Side-chain changes in a minibinder against an anti-sigma factor antagonist

The target, an anti-sigma factor antagonist from Pseudomonadota: MMQVDVRDDAGIVLIEPTGDIDGKTAPDFQDQVLVRVQPGARIVLNLARVPFMSSAGLRSMLLIYREAKSRGAKVVLAQVNKDIRGSMSATGFLSFFVVCDSVQDGMREAGG

The starting binder, 90 residues long: SLEEAAAERREEKEIEVQDRLLRAIDKADKYVKKLGVSDKDFRKAHRAFLKILKKALKVFRKSDPDDEEAANKIVKKAKKDIKKVLKKID

The two are predicted to dock like this:
């Protein structure tokens, strides 16, 4: 099971997974994010402690985007390392997400 | 508006292709894992698969998104290219 820290900060949900998001961990990661993708939700997904994302993780991101779009929720990514940014760029859905260099910038972007 | 609806349909068609390609890569990643290669070699193979996906999406974006036969050919070619990478590892 993957460690995923979640807190609410001024109406913005900060989600902070730790470790690789791969075939073993992606289902749990996905479920923990999706339960917070409520209508109008504002979410910052901080990937600072995620070194690698497999195809299963990338598919989870695609599902998160589809659900967020469907519900009018906003998911902002923070601290995405170069390898994961490259993977998301290659899959054509990096542009689905605003990517911020810091959690603080991510919180500001998600809030408004 | 009709423009917004058309844009959403095009995006949905692209997402369907992205999902098909990622499913193919997921199978390939699992196969590479079963071979017992190092983490470094696994990540190298994974990056090669993602380059194949990127190329396939470039072709798809220049095609008619409602042309299902073209989309199927694009995915089929990407799967063939993935198999070539797997043969080099195996």
């Amino acid at each position: 099971m993957m460690q995923v820290d979640v807190r609410d900060d001024a109406g913005i949900v900060l989600i902070e997974p730790t470790g690789d998001i791969d075939g073993k961990t992606a289902p749990d990661f996905q479920d923990q994010v999706l339960v917070r993708v409520q209508p109008g939700a504002r979410i910052v997904l901080n990937l600072a402690r995620v070194p690698f994302m497999s195809s299963a993780g990338l598919r989870s991101m695609l599902l998160i985007y589809r659900e967020a779009k469907s519900r009018g929720a906003k998911v902002v990514l923070a601290q995405v390392n170069k390898d994961i940014r490259g993977s998301m760029s290659a899959t054509g859905f990096l542009s689905f997400f605003v990517v911020c260099d810091s959690v603080q910038d991510g919180m500001r972007e998600a809030g408004g | 508006s009709l423009e917004e609806a058309a844009a959403e349909r095009r995006e949905e068609k692209e997402i369907e292709v992205q999902d098909r390609l990622l499913r193919a890569i997921d199978k390939a990643d699992k196969y590479v894992k079963k071979l017992g290669v190092s983490d470094k070699d696994f990540r190298k193979a994974h990056r090669a698969f993602l380059k194949i996906l990127k190329k396939a999406l470039k072709v798809f974006r220049k095609s008619d998104p409602d042309d299902e036969e073209a989309a199927n050919k694009i995915v089929k070619k990407a799967k063939k290219d993935i198999k070539k990478v797997l043969k080099k590892i195996d």

All structures and binding effects described here were predicted; none were measured.

The site was mostly helical. Target residues L58, L62, F93 and F96 formed a hydrophobic patch, bordered by S55, A90 and T91 and by a largely basic rim of R59, Y65, R66 and K69. Binder helix 1 crossed this patch with I15 and L22 and met its borders with polar side chains. Helix 2 ran from target D20 and F52 to target S87, A90 and T91. Each design was compared with the baseline, the best sequence up to that point.

1. The mutation R43N was made in binder helix 2, and predicted binding declined. R43 had formed a salt bridge with target D20 and lain against F52, whereas N43 held no stable contact. Binder F42 and H46 also lost touch with F52, suggesting that the long arginine helped seat this end of the helix. R43 was kept.

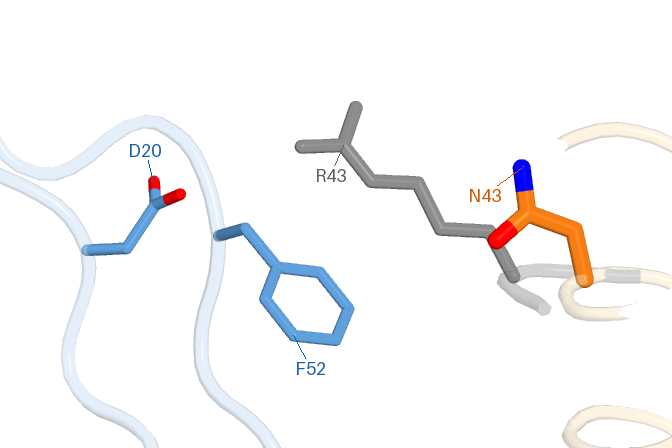
R43N beside target D20 and F52, with the old side chain in gray, the new one in orange and target residues in blue. In every panel, a dashed line is a polar contact in that particular model; the text counts only contacts that most of the models share.

2. E12W yielded a binder expected to grip the target less firmly than the baseline. E12 had no lasting contact with the target, and the tryptophan reached target R66 and K69. Farther away, binder R43 lost its salt bridge to target D20, and binder H46 left target F52. The bulky ring may have shifted the binder, and it was not retained.

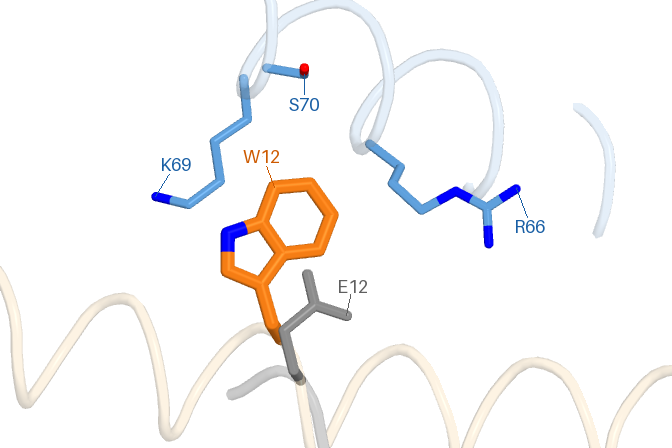
E12W with target R66, K69 and S70.

3. Per the model, E69K probably did not alter affinity. Binder position 69 lay on helix 3, and neither residue there engaged the target. The bridge from binder R43 to target D20 disappeared here too, so its loss alone seemed insufficient to explain the earlier declines. The baseline stood.

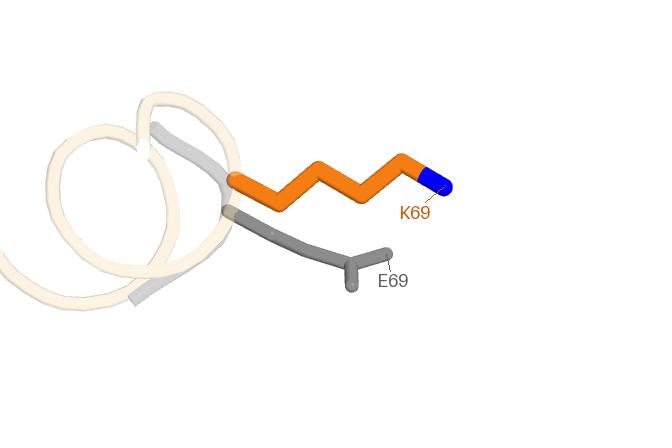
E69K on the binder, with no target residue near enough to draw.

4. Introducing L22R into helix 1 lowered predicted affinity sharply. L22 had nestled against target L58, R59 and F93. The mutant could not be placed reliably, so its contacts were unknown. A likely cause was the cost of burying a positive charge in a hydrophobic patch next to target R59. Leucine stayed.

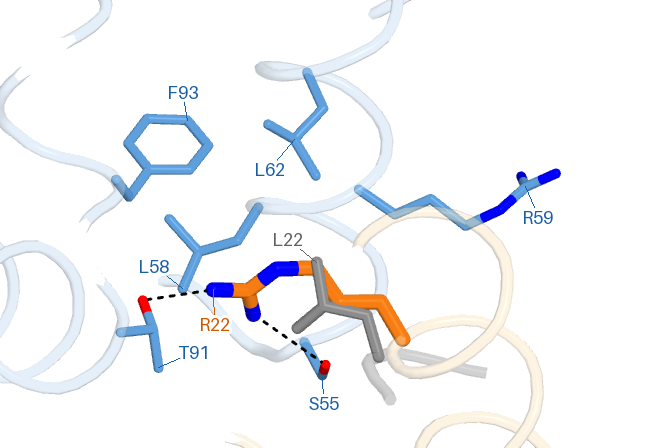
L22R with target S55, L58, R59, L62, T91 and F93.

5. Helix 1 received D26A, and the computed outcome was essentially no change. The side-chain hydrogen bond to target S55 was lost, while the backbone bond to that serine survived. The carboxylate therefore appeared dispensable, but removing it offered no advantage and D26 remained.

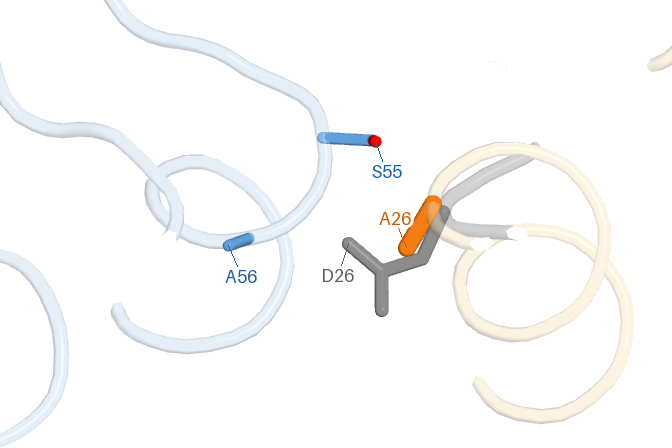
D26A next to target S55 and A56.

6. L50Q, in helix 2, gave a binder predicted to hold the target less firmly. Glutamine preserved the leucine's contact with target S87 and added a hydrogen bond to it, but binder H46 parted from target F52 and S54, and the bridge to target D20 was lost. A polar group must shed water to enter an interface, and the new bond may not have repaid that cost. The mutation was dropped.

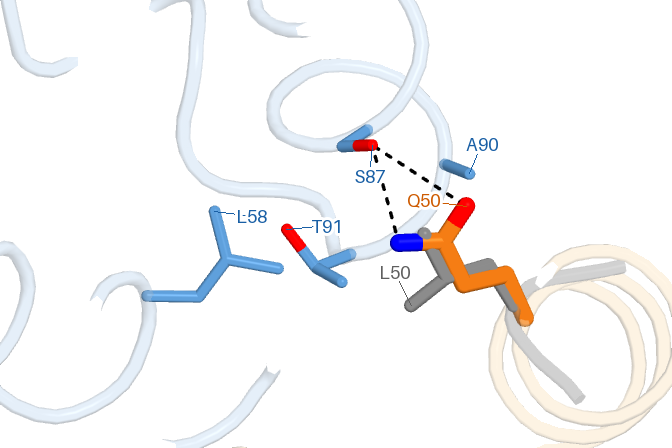
L50Q among target L58, S87, A90 and T91.

7. According to the model, L53M boosted affinity. Both leucine and methionine rested on target T91 from this helix 2 position, so the contacts did not explain the gain. The flexible, unbranched methionine possibly fitted the surface more closely. L53M became the baseline.

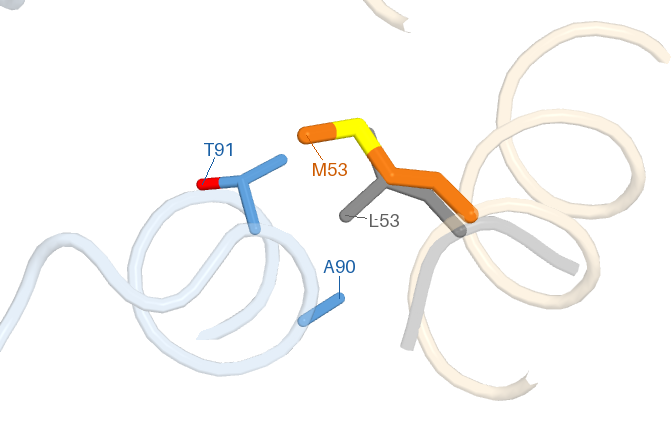
L53M beside target A90 and T91.

8. Introducing Q18L into this new baseline greatly lowered its predicted affinity. From helix 1, Q18 had hydrogen-bonded to the backbone of target T91 while touching F93 and F96. Leucine contacted target L62 and F96 but could not make that bond. Even amid hydrophobic neighbors, the target backbone apparently needed a polar partner, and Q18 was kept.

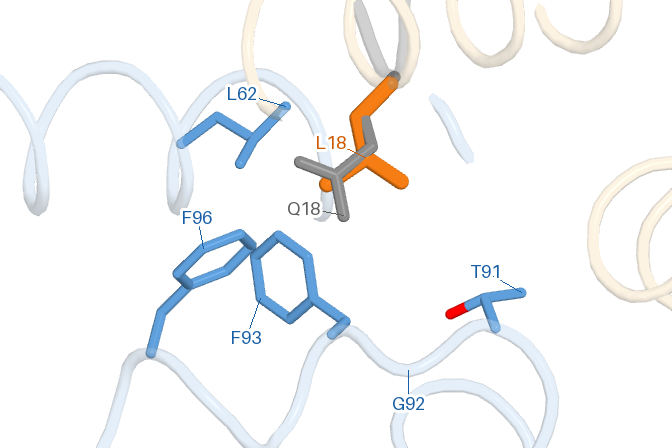
Q18L with target L62, T91, G92, F93 and F96.

9. The mutation I15L was made in helix 1, with no real change in predicted binding. Leucine retained the contacts with target Y65, R66 and F96 and gave up the one with L62. Either isomer seemed to cover this surface adequately, and the baseline kept I15.

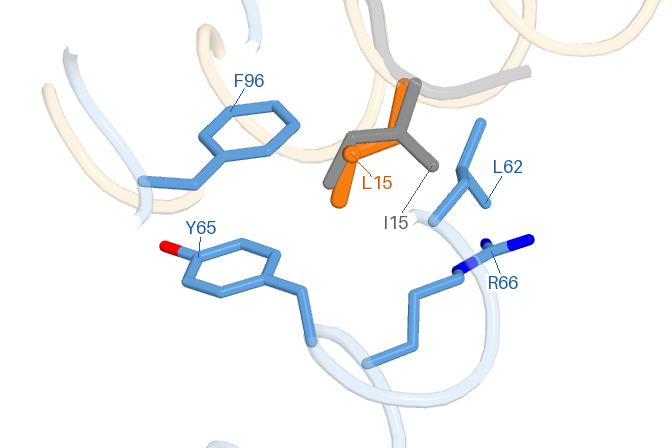
I15L against target L62, Y65, R66 and F96.

10. E69K, now on the L53M background, yielded a binder modelled to grip about as firmly as the baseline. Once more, neither side chain at this helix 3 position reached the target, which was consistent with a harmless charge reversal. It was not carried forward.

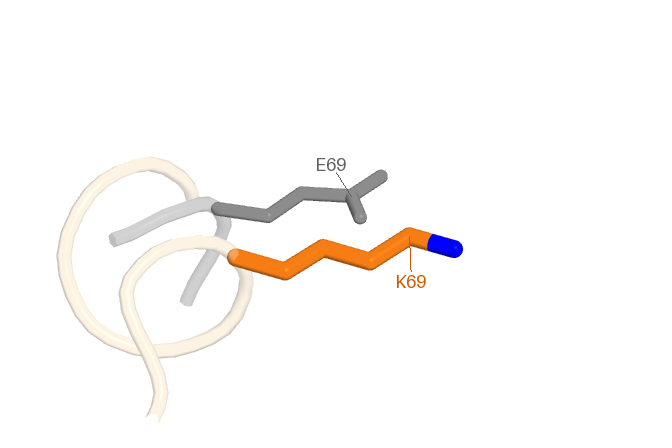
Binder mutation E69K, too far from the target for any of its residues to appear.

11. Per the model, K54S probably left affinity where it was. In helix 2, the small serine touched target A90 just as lysine had, so neither length nor positive charge seemed necessary there. Binder K54 was retained.

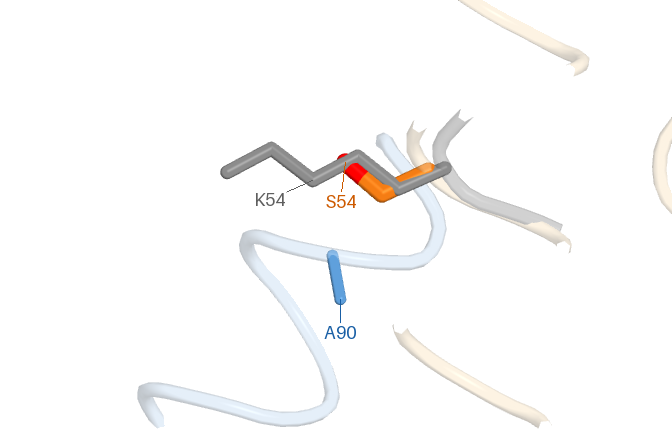
K54S next to target A90.

12. Placing E11F in helix 1 caused a large fall in predicted affinity. Besides touching target Y65 and F96, E11 had made a hydrogen bond to Y65 and a salt bridge to target K69. Phenylalanine lay against the same residues but formed neither polar interaction, and binder I15 lost contact with target Y65 and R66. Aromatic bulk appeared to be a poor substitute for a well-paired carboxylate, and E11 stayed.

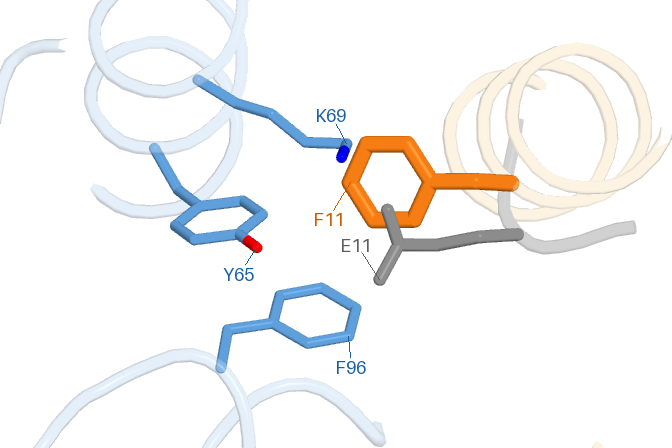
E11F with target Y65, K69 and F96.

13. The helix 1 mutation D19E left computed binding about the same. D19 had paired with target R59, whereas the longer glutamate paired with target R66 and touched L62. Binder D26 took over the salt bridge to R59. The basic rim seemed to accept either arrangement of acids, and the baseline was unchanged.

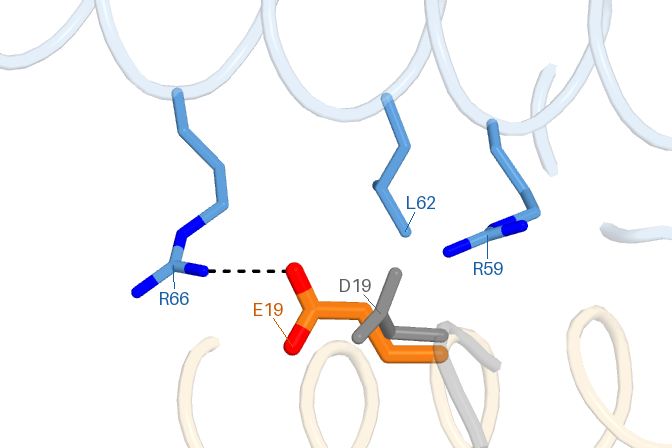
D19E near target R59, L62 and R66.

14. R43E produced a binder with a weaker predicted grip. In this baseline, R43 lay on target F52 without a steady bridge to D20. Glutamate made no lasting contact, and binder H46 also left F52. Repulsion from target D20 may have contributed, but neutral asparagine had also fared worse, which pointed to lost F52 packing as a shared cause. Arginine was kept.

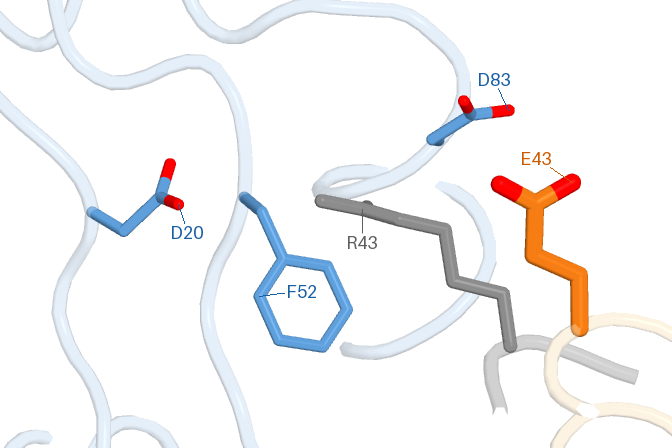
R43E with target D20, F52 and D83.

15. In the model, L22I boosted affinity. Isoleucine met the same target residues as leucine: S55, L58, R59 and F93. Nearby, the salt bridge to target R59 passed from binder D19 to D26, while binder Q18 and I25 lost contact with target F96 and S55, respectively. These shifts gave no clear explanation, although the branched shape may have fitted better while preserving the hydrophobic character that arginine lacked. L22I/L53M became the baseline.

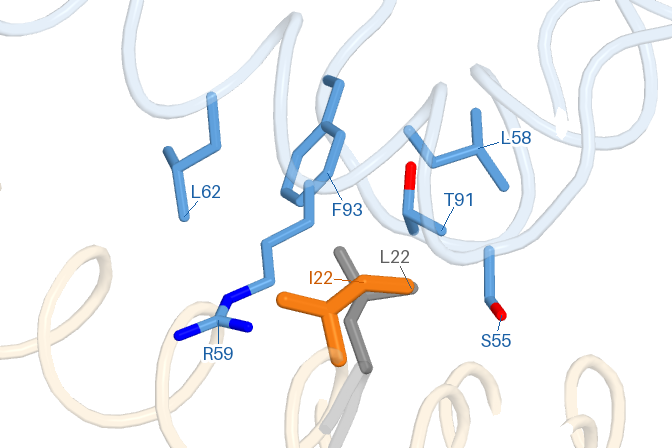
L22I among target S55, L58, R59, L62, T91 and F93.

16. Introducing D29E into helix 1 raised predicted affinity. D29 had hydrogen-bonded to target S55. Glutamate kept that bond, added one to the serine's backbone and packed against it. Binder D26 switched to a backbone hydrogen bond with S55, and binder I25 and F42 regained contact with target S55 and F52, respectively. The extra methylene plausibly gave the acid a more suitable reach. D29E joined the baseline.

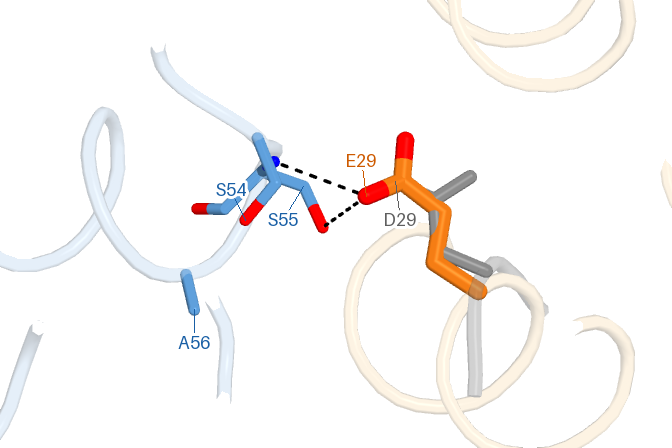
D29E beside target S54, S55 and A56.

17. The mutation D26Q was made, and predicted binding held roughly steady. Glutamine kept the backbone hydrogen bond to target S55 and the contact with A56, but lost the salt bridge to R59. Binder D19 resumed that pairing, perhaps compensating. As with alanine, the side chain at position 26 seemed to matter little, and the mutation was not adopted.

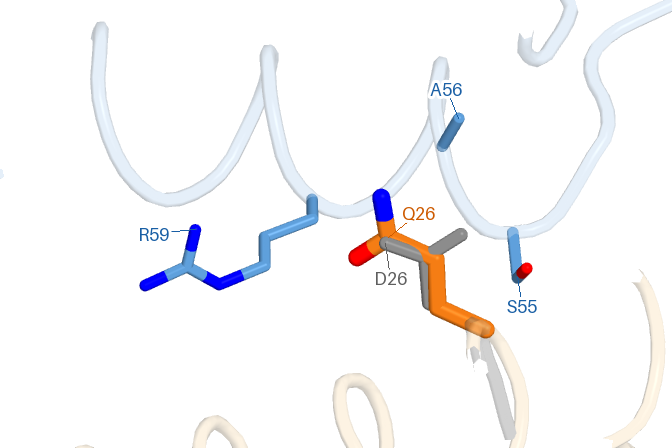
D26Q with target S55, A56 and R59.

The best design overall was L22I/D29E/L53M, which had a confidently modelled interface and was predicted to bind far better than the start.

Its sequence: SLEEAAAERREEKEIEVQDRLIRAIDKAEKYVKKLGVSDKDFRKAHRAFLKIMKKALKVFRKSDPDDEEAANKIVKKAKKDIKKVLKKID

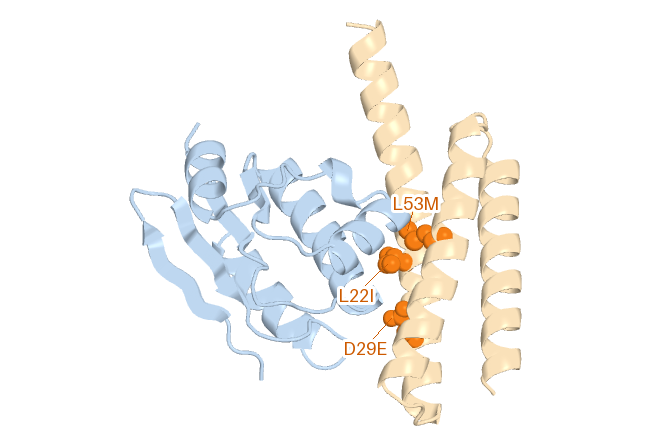
The whole final complex, with the target in pale blue, the binder in pale orange and the L22I/D29E/L53M side chains as orange spheres.

For this target, the predictions favored a hydrophobic center flanked by well-placed polar groups. Binder position 22 did best with an aliphatic side chain, isoleucine over leucine, against target L58 and F93. On helix 2, methionine was preferred at 53, over target T91, and leucine outperformed glutamine at 50. The favored polar residues were E11 for target Y65 and K69, Q18 for the backbone of target T91, E29 for target S55, and R43 alongside target F52 and D20. Binder positions 15, 19, 26, 54 and 69 tolerated the substitutions tried.

The largest predicted penalties came from putting arginine at binder position 22 and from replacing the hydrogen-bonding E11 or Q18 with hydrophobic residues. The predictions also disfavored tryptophan at 12 and asparagine or glutamate at 43. Each predicted gain came from a conservative mutation that kept a side chain's chemistry while adjusting its shape or reach.